# Designing a nanobody against CcmA

The target is the cell shape determination protein CcmA from Bacteriovoracales.

Target sequence: MDLRDQNFTFVGIGSVIKGDIVLNGPSHICSTIEGDIQIDEKHQLTIEPQGNVQGRIRCGDLNIYGVVNGDITAQGKVKVFPTGTVKGQIVAKNINIAPGAKVNMQGHTLES

Starting nanobody, numbered sequentially along the chain: EVQLVESGGGLVQPGGSLRLSCAASGRTLSTANMAWFRQAPGQEREFVAGIYGSNGVELYADSVRGRFTNSRDNSKNTLYLQMNSLRAEDTAVYYCAADDSSDDFLSNDEDDFDYWGQGTLVTVSS

Predicted starting complex, target first:
Amino acid sequence: MDLRDQNFTFVGIGSVIKGDIVLNGPSHICSTIEGDIQIDEKHQLTIEPQGNVQGRIRCGDLNIYGVVNGDITAQGKVKVFPTGTVKGQIVAKNINIAPGAKVNMQGHTLES
Amino acid sequence: EVQLVESGGGLVQPGGSLRLSCAASGRTLSTANMAWFRQAPGQEREFVAGIYGSNGVELYADSVRGRFTNSRDNSKNTLYLQMNSLRAEDTAVYYCAADDSSDDFLSNDEDDFDYWGQGTLVTVSS
């Protein structure tokens, strides 16, 4: 992986980030984020199985394999995979929660 | 096989209330994922509200949030939609939909639902 191609973000296992994060490019979170994440809606955000976000996420499309505890505002589709856990509120255009996911949330869908 | 029958539609003035029922028959549904969709004349069918799985997690379209409430009575195999503060734009045929899976599953995509009722008409007019 060539880290000098700055349009890509990978936060690896074992990190804890406290604070608000603005991402500009396809992003994968494998660590703990305590704070808010903002990413431009044109970029895919993925919370990997080891990822743990405690805070708000503002995004386009969001894939959740790990844990999100907080409020999600997505301009596109939020998909929670079988390994995923969501607690909080989801506002999205489409919401899909797969069998096996652990969900304690309230959801609202955006009109097209 | 599962059959869904909606009832409770009718004519109501703006600001009024209605309660829709969806009775499931054929065999006992598990804690299946159930939802309400609606279709206004000339419009695509749209998601309104859903309740899913054994945990009873609820999802609402933003346009009905705070005005509509899902509930279900598993002893009667019946899903309810309490519609309050009705508006002209709520005029539509309301459909009940279900996915008879034992899995905890939630979706607002009509393509993810296997069983559909015939619909009940709600008209909101002064």

All structures here are computed, and each effect comes from comparing predicted interfaces rather than from a measurement.

## CDR2 and CDR3 on the target's strands

The first mutant is L59K, in the binder's CDR2, where leucine packs against target residues I95, G107, H108 and T109. The L59K substitution is predicted to reduce affinity for the target. No reliable pose emerges, so the lysine's contacts are unknown. A charged amine is probably a poor replacement for a hydrocarbon beside the target's I95, because it is costly to remove from water. L59 stays.

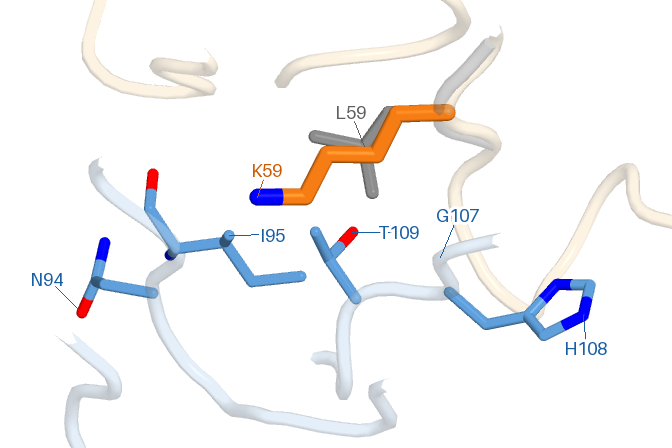
L59K laid onto the earlier pose, with the old side chain in gray, the new one in orange, and target residues N94, I95, G107, H108 and T109 in blue. In every panel, a dashed line is a polar contact in that particular model; the description keeps to bonds found in a majority of the models.

In CDR3, L106V changes a leucine that touches the target's I95 and I97 and forms a backbone-to-backbone hydrogen bond with I97. The predicted consequence of L106V is strengthened binding. Valine keeps both the bond and the packing at I97, while the I95 contact disappears, as does the one between binder L59 and target H108. The gain may come from shape, since valine's beta-branched side chain favors the extended backbone that pairs with a strand. This becomes the best design so far.

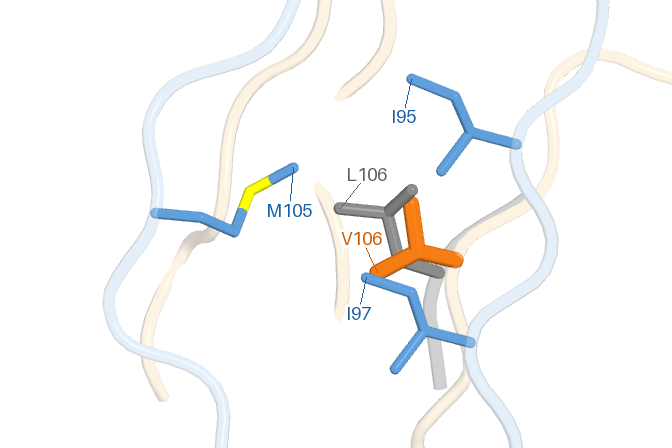
L106V with target residues I95, I97 and M105.

Back in CDR2, V57N replaces a valine that only grazes the target's M105. In this mutant, modelled target binding is essentially preserved. Asparagine hydrogen bonds to the backbone of target V103, binder E58 gains a backbone bond with target G107, and binder L59 touches target H108 again. Meanwhile, binder S63 loses its hydrogen bond to target E111. Gains and losses may roughly cancel, and the change is not adopted here.

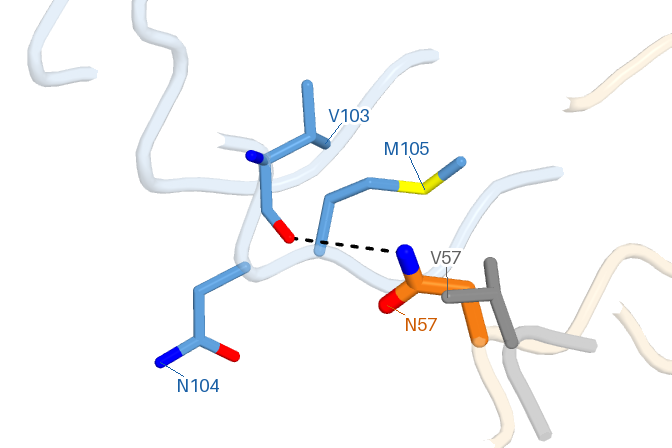
V57N with target residues V103, N104 and M105.

V57P puts proline in place of the same valine, at the fringe of target M105. The V57P substitution is expected to reduce affinity greatly, and the complex cannot be modelled with confidence. Proline restricts the backbone and has no amide hydrogen to donate, which probably disturbs a segment that must lie along the target's strand. V57 is retained.

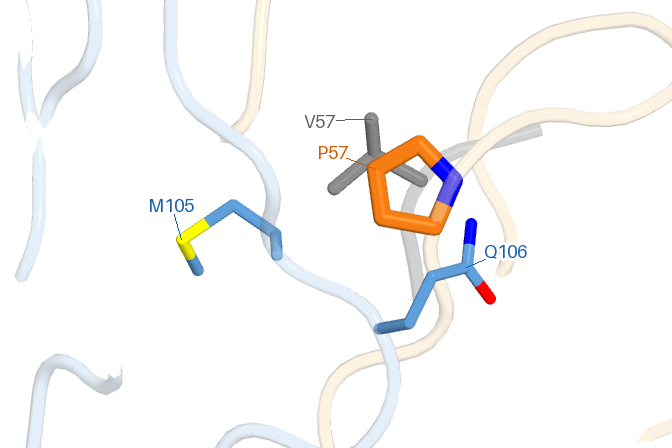
V57P with target residues M105 and Q106.

## CDR3 beside target residues K93 to P99

The binder's N108 hydrogen bonds to the backbone of target K93 and I95 and rests against target T109. Mutant N108Y replaces it with tyrosine. The computed consequence is greatly weakened binding, with no dependable pose. Asparagine's short amide can both donate and accept hydrogen bonds close to its own main chain, and a large aromatic ring probably cannot reproduce that geometry. N108 stays.

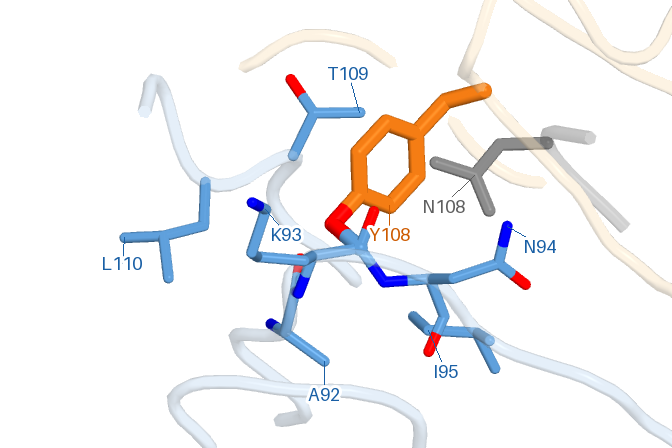
N108Y with target residues A92, K93, N94, I95, T109 and L110.

D104E lengthens an acidic CDR3 side chain that has only marginal contact with the target's A98 and P99. In this mutant, predicted target binding is enhanced. Glutamate is just as peripheral as aspartate was, so the contacts do not explain the gain. D104E joins L106V in the best design so far.

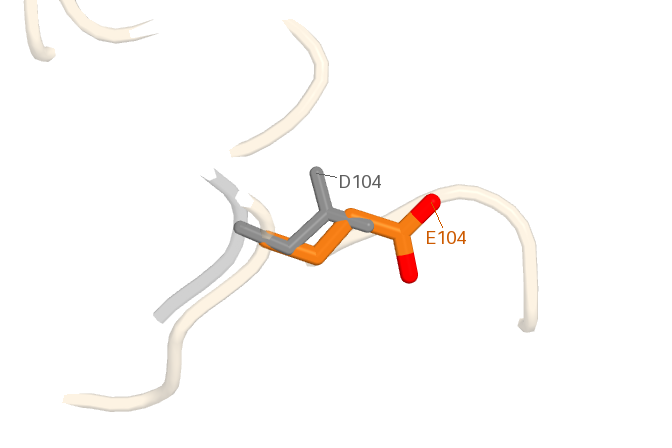
D104E, with no target residue near enough to be drawn.

S107W introduces tryptophan where the binder's serine lightly brushes target I95 and N96. The S107W substitution is predicted to reduce affinity sharply, and no trustworthy pose is found. Sparse contact need not mean spare room: the serine sits between V106 and N108, both bonded to the target's backbone, and a bulky ring could displace these neighbors. The serine is kept.

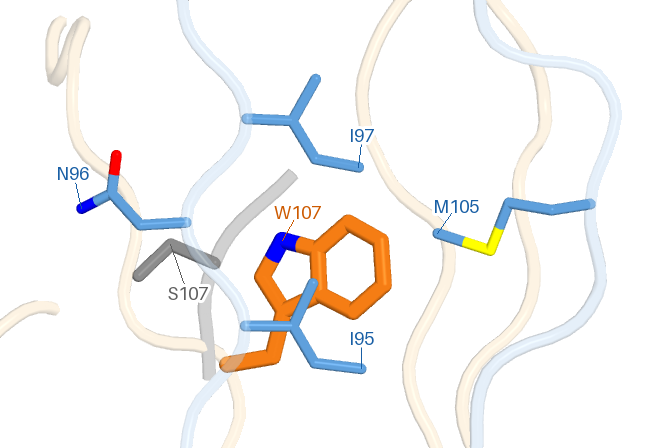
S107W with target residues I95, N96, I97 and M105.

## CDR2 beside target residues V103 to G107

The next mutant combines V57N and L59V. In the best design so far, V57 only skims target V103 and M105, while L59 packs against target I95 and G107. The predicted consequence of the pair is greatly strengthened binding. N57 now packs against V103 and M105 and hydrogen bonds to the M105 backbone, and V59 lies against M105 and G107.

A shorter side chain at 59 may let CDR2 settle closer to the target's strand, within reach of the asparagine. However, V57N alone was neutral in an earlier background and L59V is not tested alone, so the credit belongs to the pair. Both changes enter the best design so far.

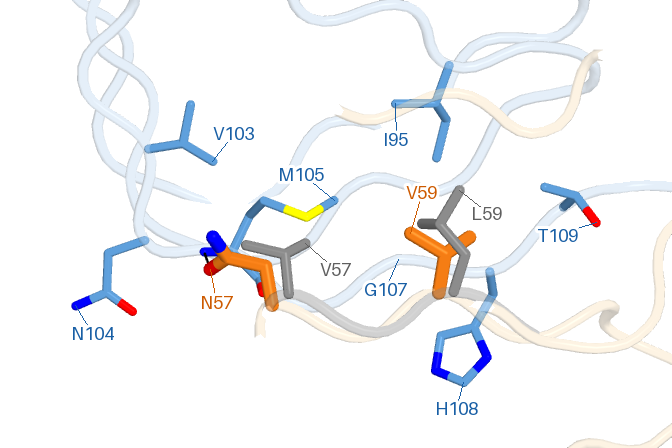
V57N and L59V with target residues I95, V103, N104, M105, G107, H108 and T109.

## The CDR3 stretch from 105 to 108

N108G removes the side chain from the binder residue that bonds to the backbone of target K93 and I95 and touches T109. In this mutant, modelled target binding is greatly diminished, and the pose becomes uncertain. Glycine cannot cause crowding, so together with the tyrosine result this suggests that the asparagine's amide itself matters. N108 remains.

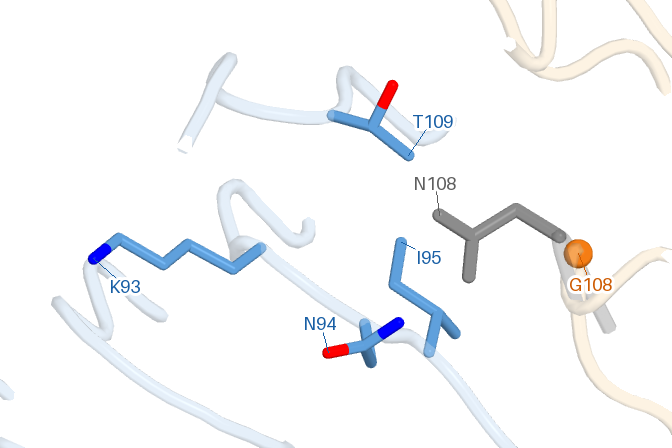
N108G laid onto the earlier pose, with target residues K93, N94, I95 and T109.

S107G trims away the serine side chain that sits at the edge of target I95 and N96. The S107G substitution is expected to reduce affinity substantially. Glycine makes the same faint contacts, but its neighbors shift. Binder D103 and F105 leave target P99, V106 stops packing on target I97, and F105 moves onto target K79, F81 and N96. Serine may therefore help hold the loop in a shape that flexible glycine does not maintain. The change is dropped.

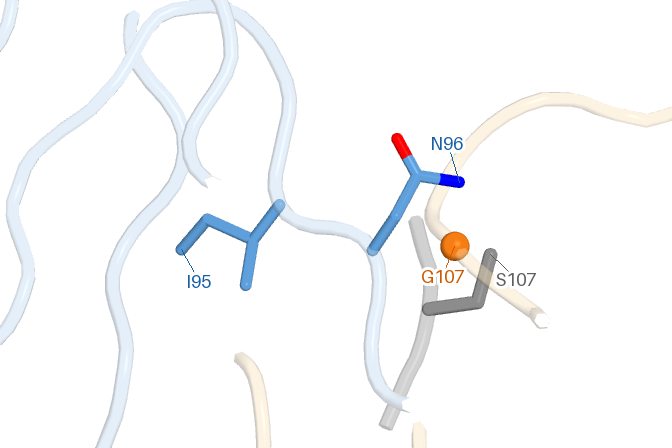
S107G with target residues I95 and N96.

V106T swaps a methyl group for a hydroxyl on the binder residue that packs against target I97 and pairs with its backbone. The computed consequence of V106T is much weaker binding. Threonine gives up both interactions and hydrogen bonds to target N96 instead. Binder Y52 now touches I97 and S107 bonds to the backbone of target I95, while V59 loses target M105 and F105 loses target P99. Since threonine is also beta-branched, shape alone seems insufficient, and the position probably needs to be nonpolar too. V106 stays.

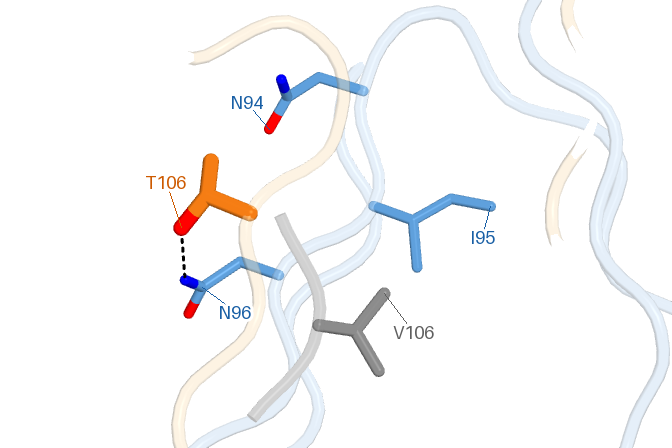
V106T with the old binder laid onto the new pose, showing target residues N94, I95 and N96.

F105T replaces the binder phenylalanine that rests on P99, in a target loop. In this mutant, predicted target binding is greatly diminished. Threonine still touches P99, so the pattern of contacts does not account for the loss. Aromatic rings often stack well against proline, and a small polar side chain may be a poor substitute for that broad face. F105 is retained.

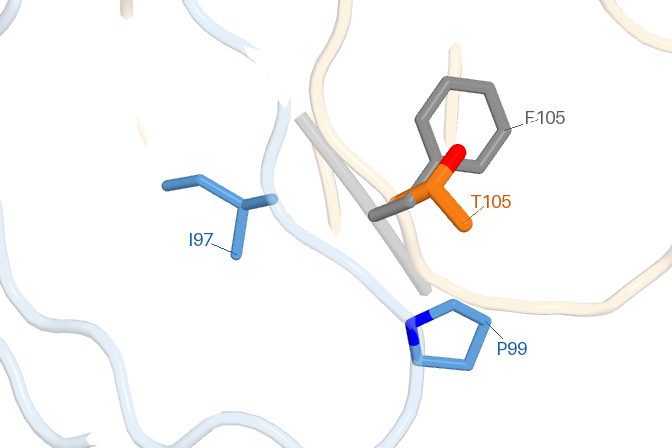
F105T with target residues I97 and P99.

## CDR2 positions 57 to 59 and CDR3 positions 107 and 108

V59Y places tyrosine where the binder's valine contacts target M105 and G107. The V59Y substitution is predicted to reduce affinity greatly and yields no reliable pose. Leucine and valine are both accommodated here, whereas lysine and tyrosine are not. The likely requirement is a compact nonpolar side chain that allows the chains to approach closely. V59 stays.

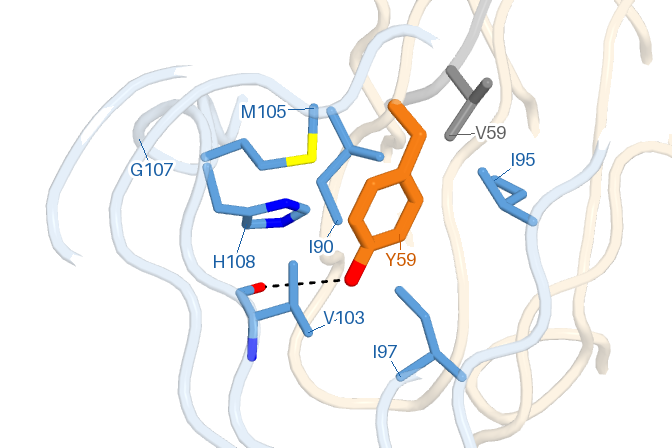
V59Y with target residues I90, I95, I97, V103, M105, G107 and H108.

Another mutant pairs N57R with E58Y. Binder N57 packs against target V103 and M105 and bonds to the M105 backbone, while E58 forms a backbone-to-backbone hydrogen bond with target G107. The expected consequence is greatly weakened binding, with no convincing placement of the binder. Arginine may be too long to take over the asparagine's role, or tyrosine may disturb the adjacent pairing, but their effects cannot be separated. Neither is kept.

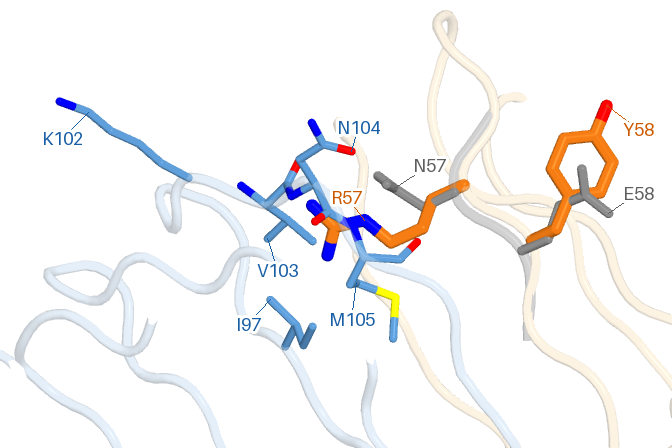
N57R and E58Y laid onto the earlier pose, with target residues I97, K102, V103, N104 and M105.

E58G removes the side chain from the binder residue whose main chain pairs with target G107. In this mutant, computed target binding is greatly diminished. The G107 bond survives, but binder V59 no longer packs against target M105. Glycine is a poor strand former and may loosen this segment, which would explain why a residue that binds through its backbone still needs a side chain. E58 remains.

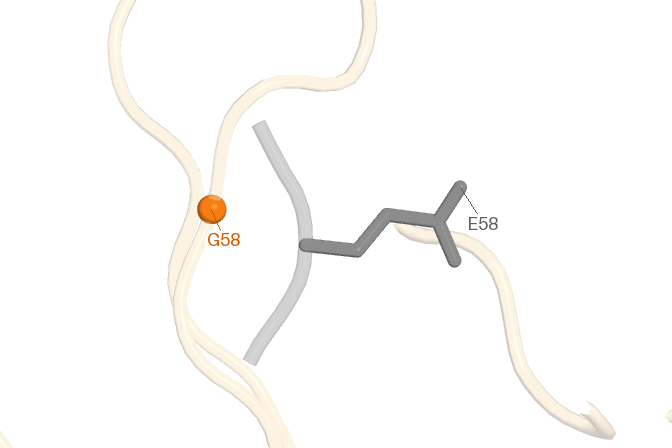
E58G, with no target residue close enough to appear.

N108P puts proline at the CDR3 position that touches target T109 and hydrogen bonds to the backbone of K93 and I95. The N108P substitution is predicted to reduce affinity severely, leaving the pose unresolved. Proline constrains the loop and, like tyrosine and glycine, lacks a side-chain amide. The loss of that group is the simplest explanation for all three results. N108 is kept.

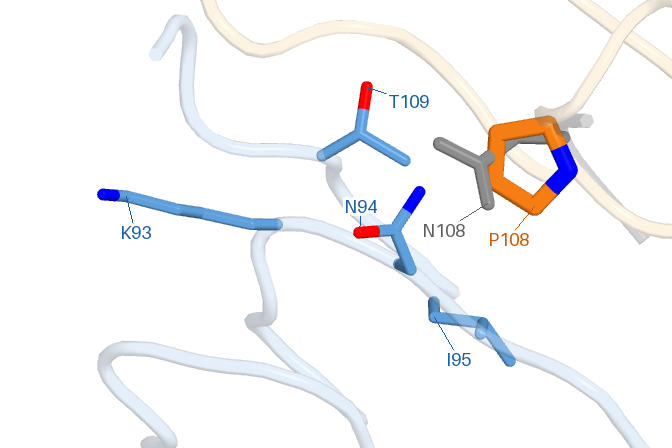
N108P laid onto the earlier pose, with target residues K93, N94, I95 and T109.

S107E brings a longer, negatively charged side chain to the binder position just touching target I95 and N96. The modelled consequence of S107E is much weaker binding, again without a dependable pose. Taken with tryptophan and glycine, this suggests that the loop needs a side chain here, but a small one. Whether the charge adds to the penalty is unclear. S107 stays.

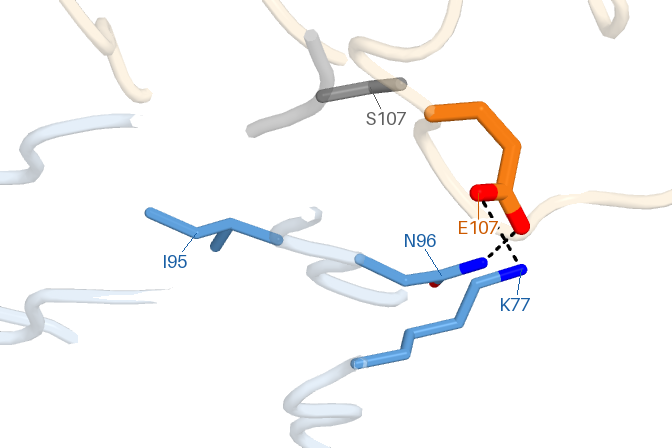
S107E with target residues K77, I95 and N96.

N57D turns an amide into a carboxylate on the binder residue that lies against target V103 and M105 and bonds to the M105 backbone. In this mutant, predicted target binding is greatly diminished, and no pose can be trusted. Aspartate is nearly the same size as asparagine, but its side chain cannot donate a hydrogen bond and brings a charge beside nonpolar residues. Since valine also permits a modelled complex, the charge may be the larger problem. N57 is retained.

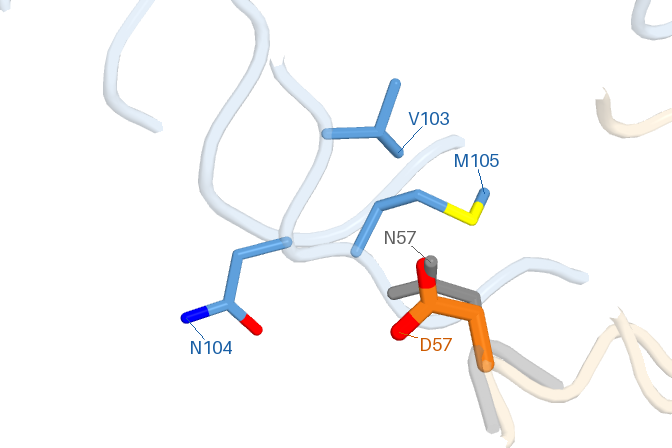
N57D laid onto the earlier pose, with target residues V103, N104 and M105.

E58T exchanges glutamate for threonine at the CDR2 position paired with the backbone of target G107. The E58T substitution is predicted to be about neutral with respect to affinity. The backbone bond persists, and the negative charge appears dispensable. Threonine suits strands well, so it probably supplies the support that glycine lacks. With no clear gain, E58 stays.

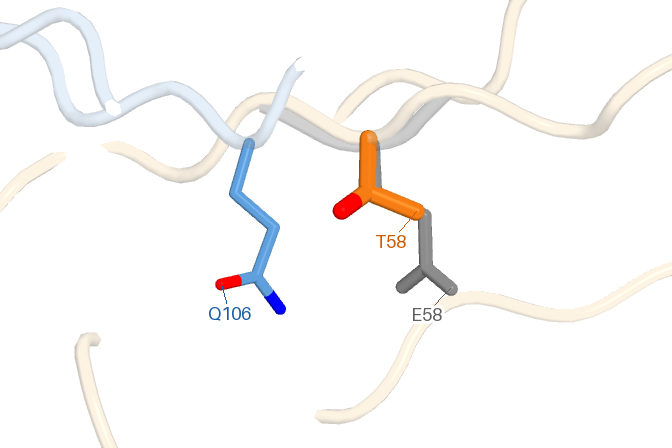
E58T with target residue Q106.

## The whole interface

The best design overall carries V57N, L59V, D104E and L106V. Its interface is modelled with confidence, and it is predicted to bind far better than the starting nanobody.

Final sequence: EVQLVESGGGLVQPGGSLRLSCAASGRTLSTANMAWFRQAPGQEREFVAGIYGSNGNEVYADSVRGRFTNSRDNSKNTLYLQMNSLRAEDTAVYYCAADDSSDEFVSNDEDDFDYWGQGTLVTVSS

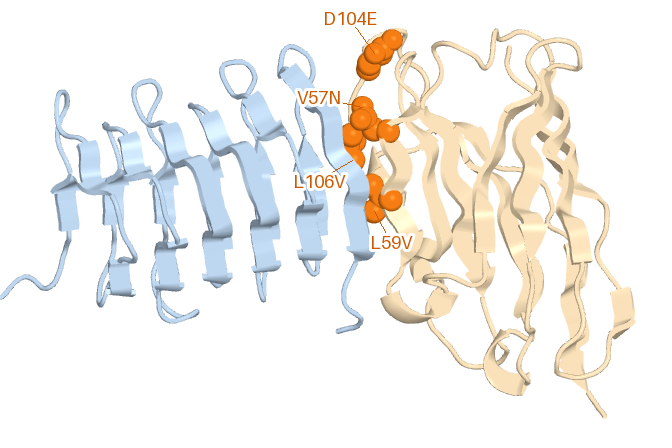
The final complex, with the target in pale blue, the binder in pale orange, and side chains that differ from the start as orange spheres.

The predictions favor a binder that pairs with the backbone of CcmA's strands. Binder E58, Y60 and D62 do this along target G107 to T109, and V106 does it at target I97. The framework also contributes F47 against target T109 and R65 against target H108, although no framework position is varied here.

In CDR2, the favored combination is asparagine at 57, reaching the backbone of target M105, with a compact nonpolar valine at 59. Position 58 accepts glutamate or threonine. The changes to avoid are proline or aspartate at 57, glycine at 58, lysine or tyrosine at 59, and the N57R and E58Y pair.

In CDR3, the predictions favor an aromatic ring at 105 against target P99, a nonpolar beta-branched residue at 106 against target I97, a small serine at 107, and asparagine at 108 for the backbone of target K93 and I95. Glutamate is preferred to aspartate at 104, for no evident structural reason. They disfavor threonine at 105 or 106, glycine or a large side chain at 107, and the loss of the amide at 108.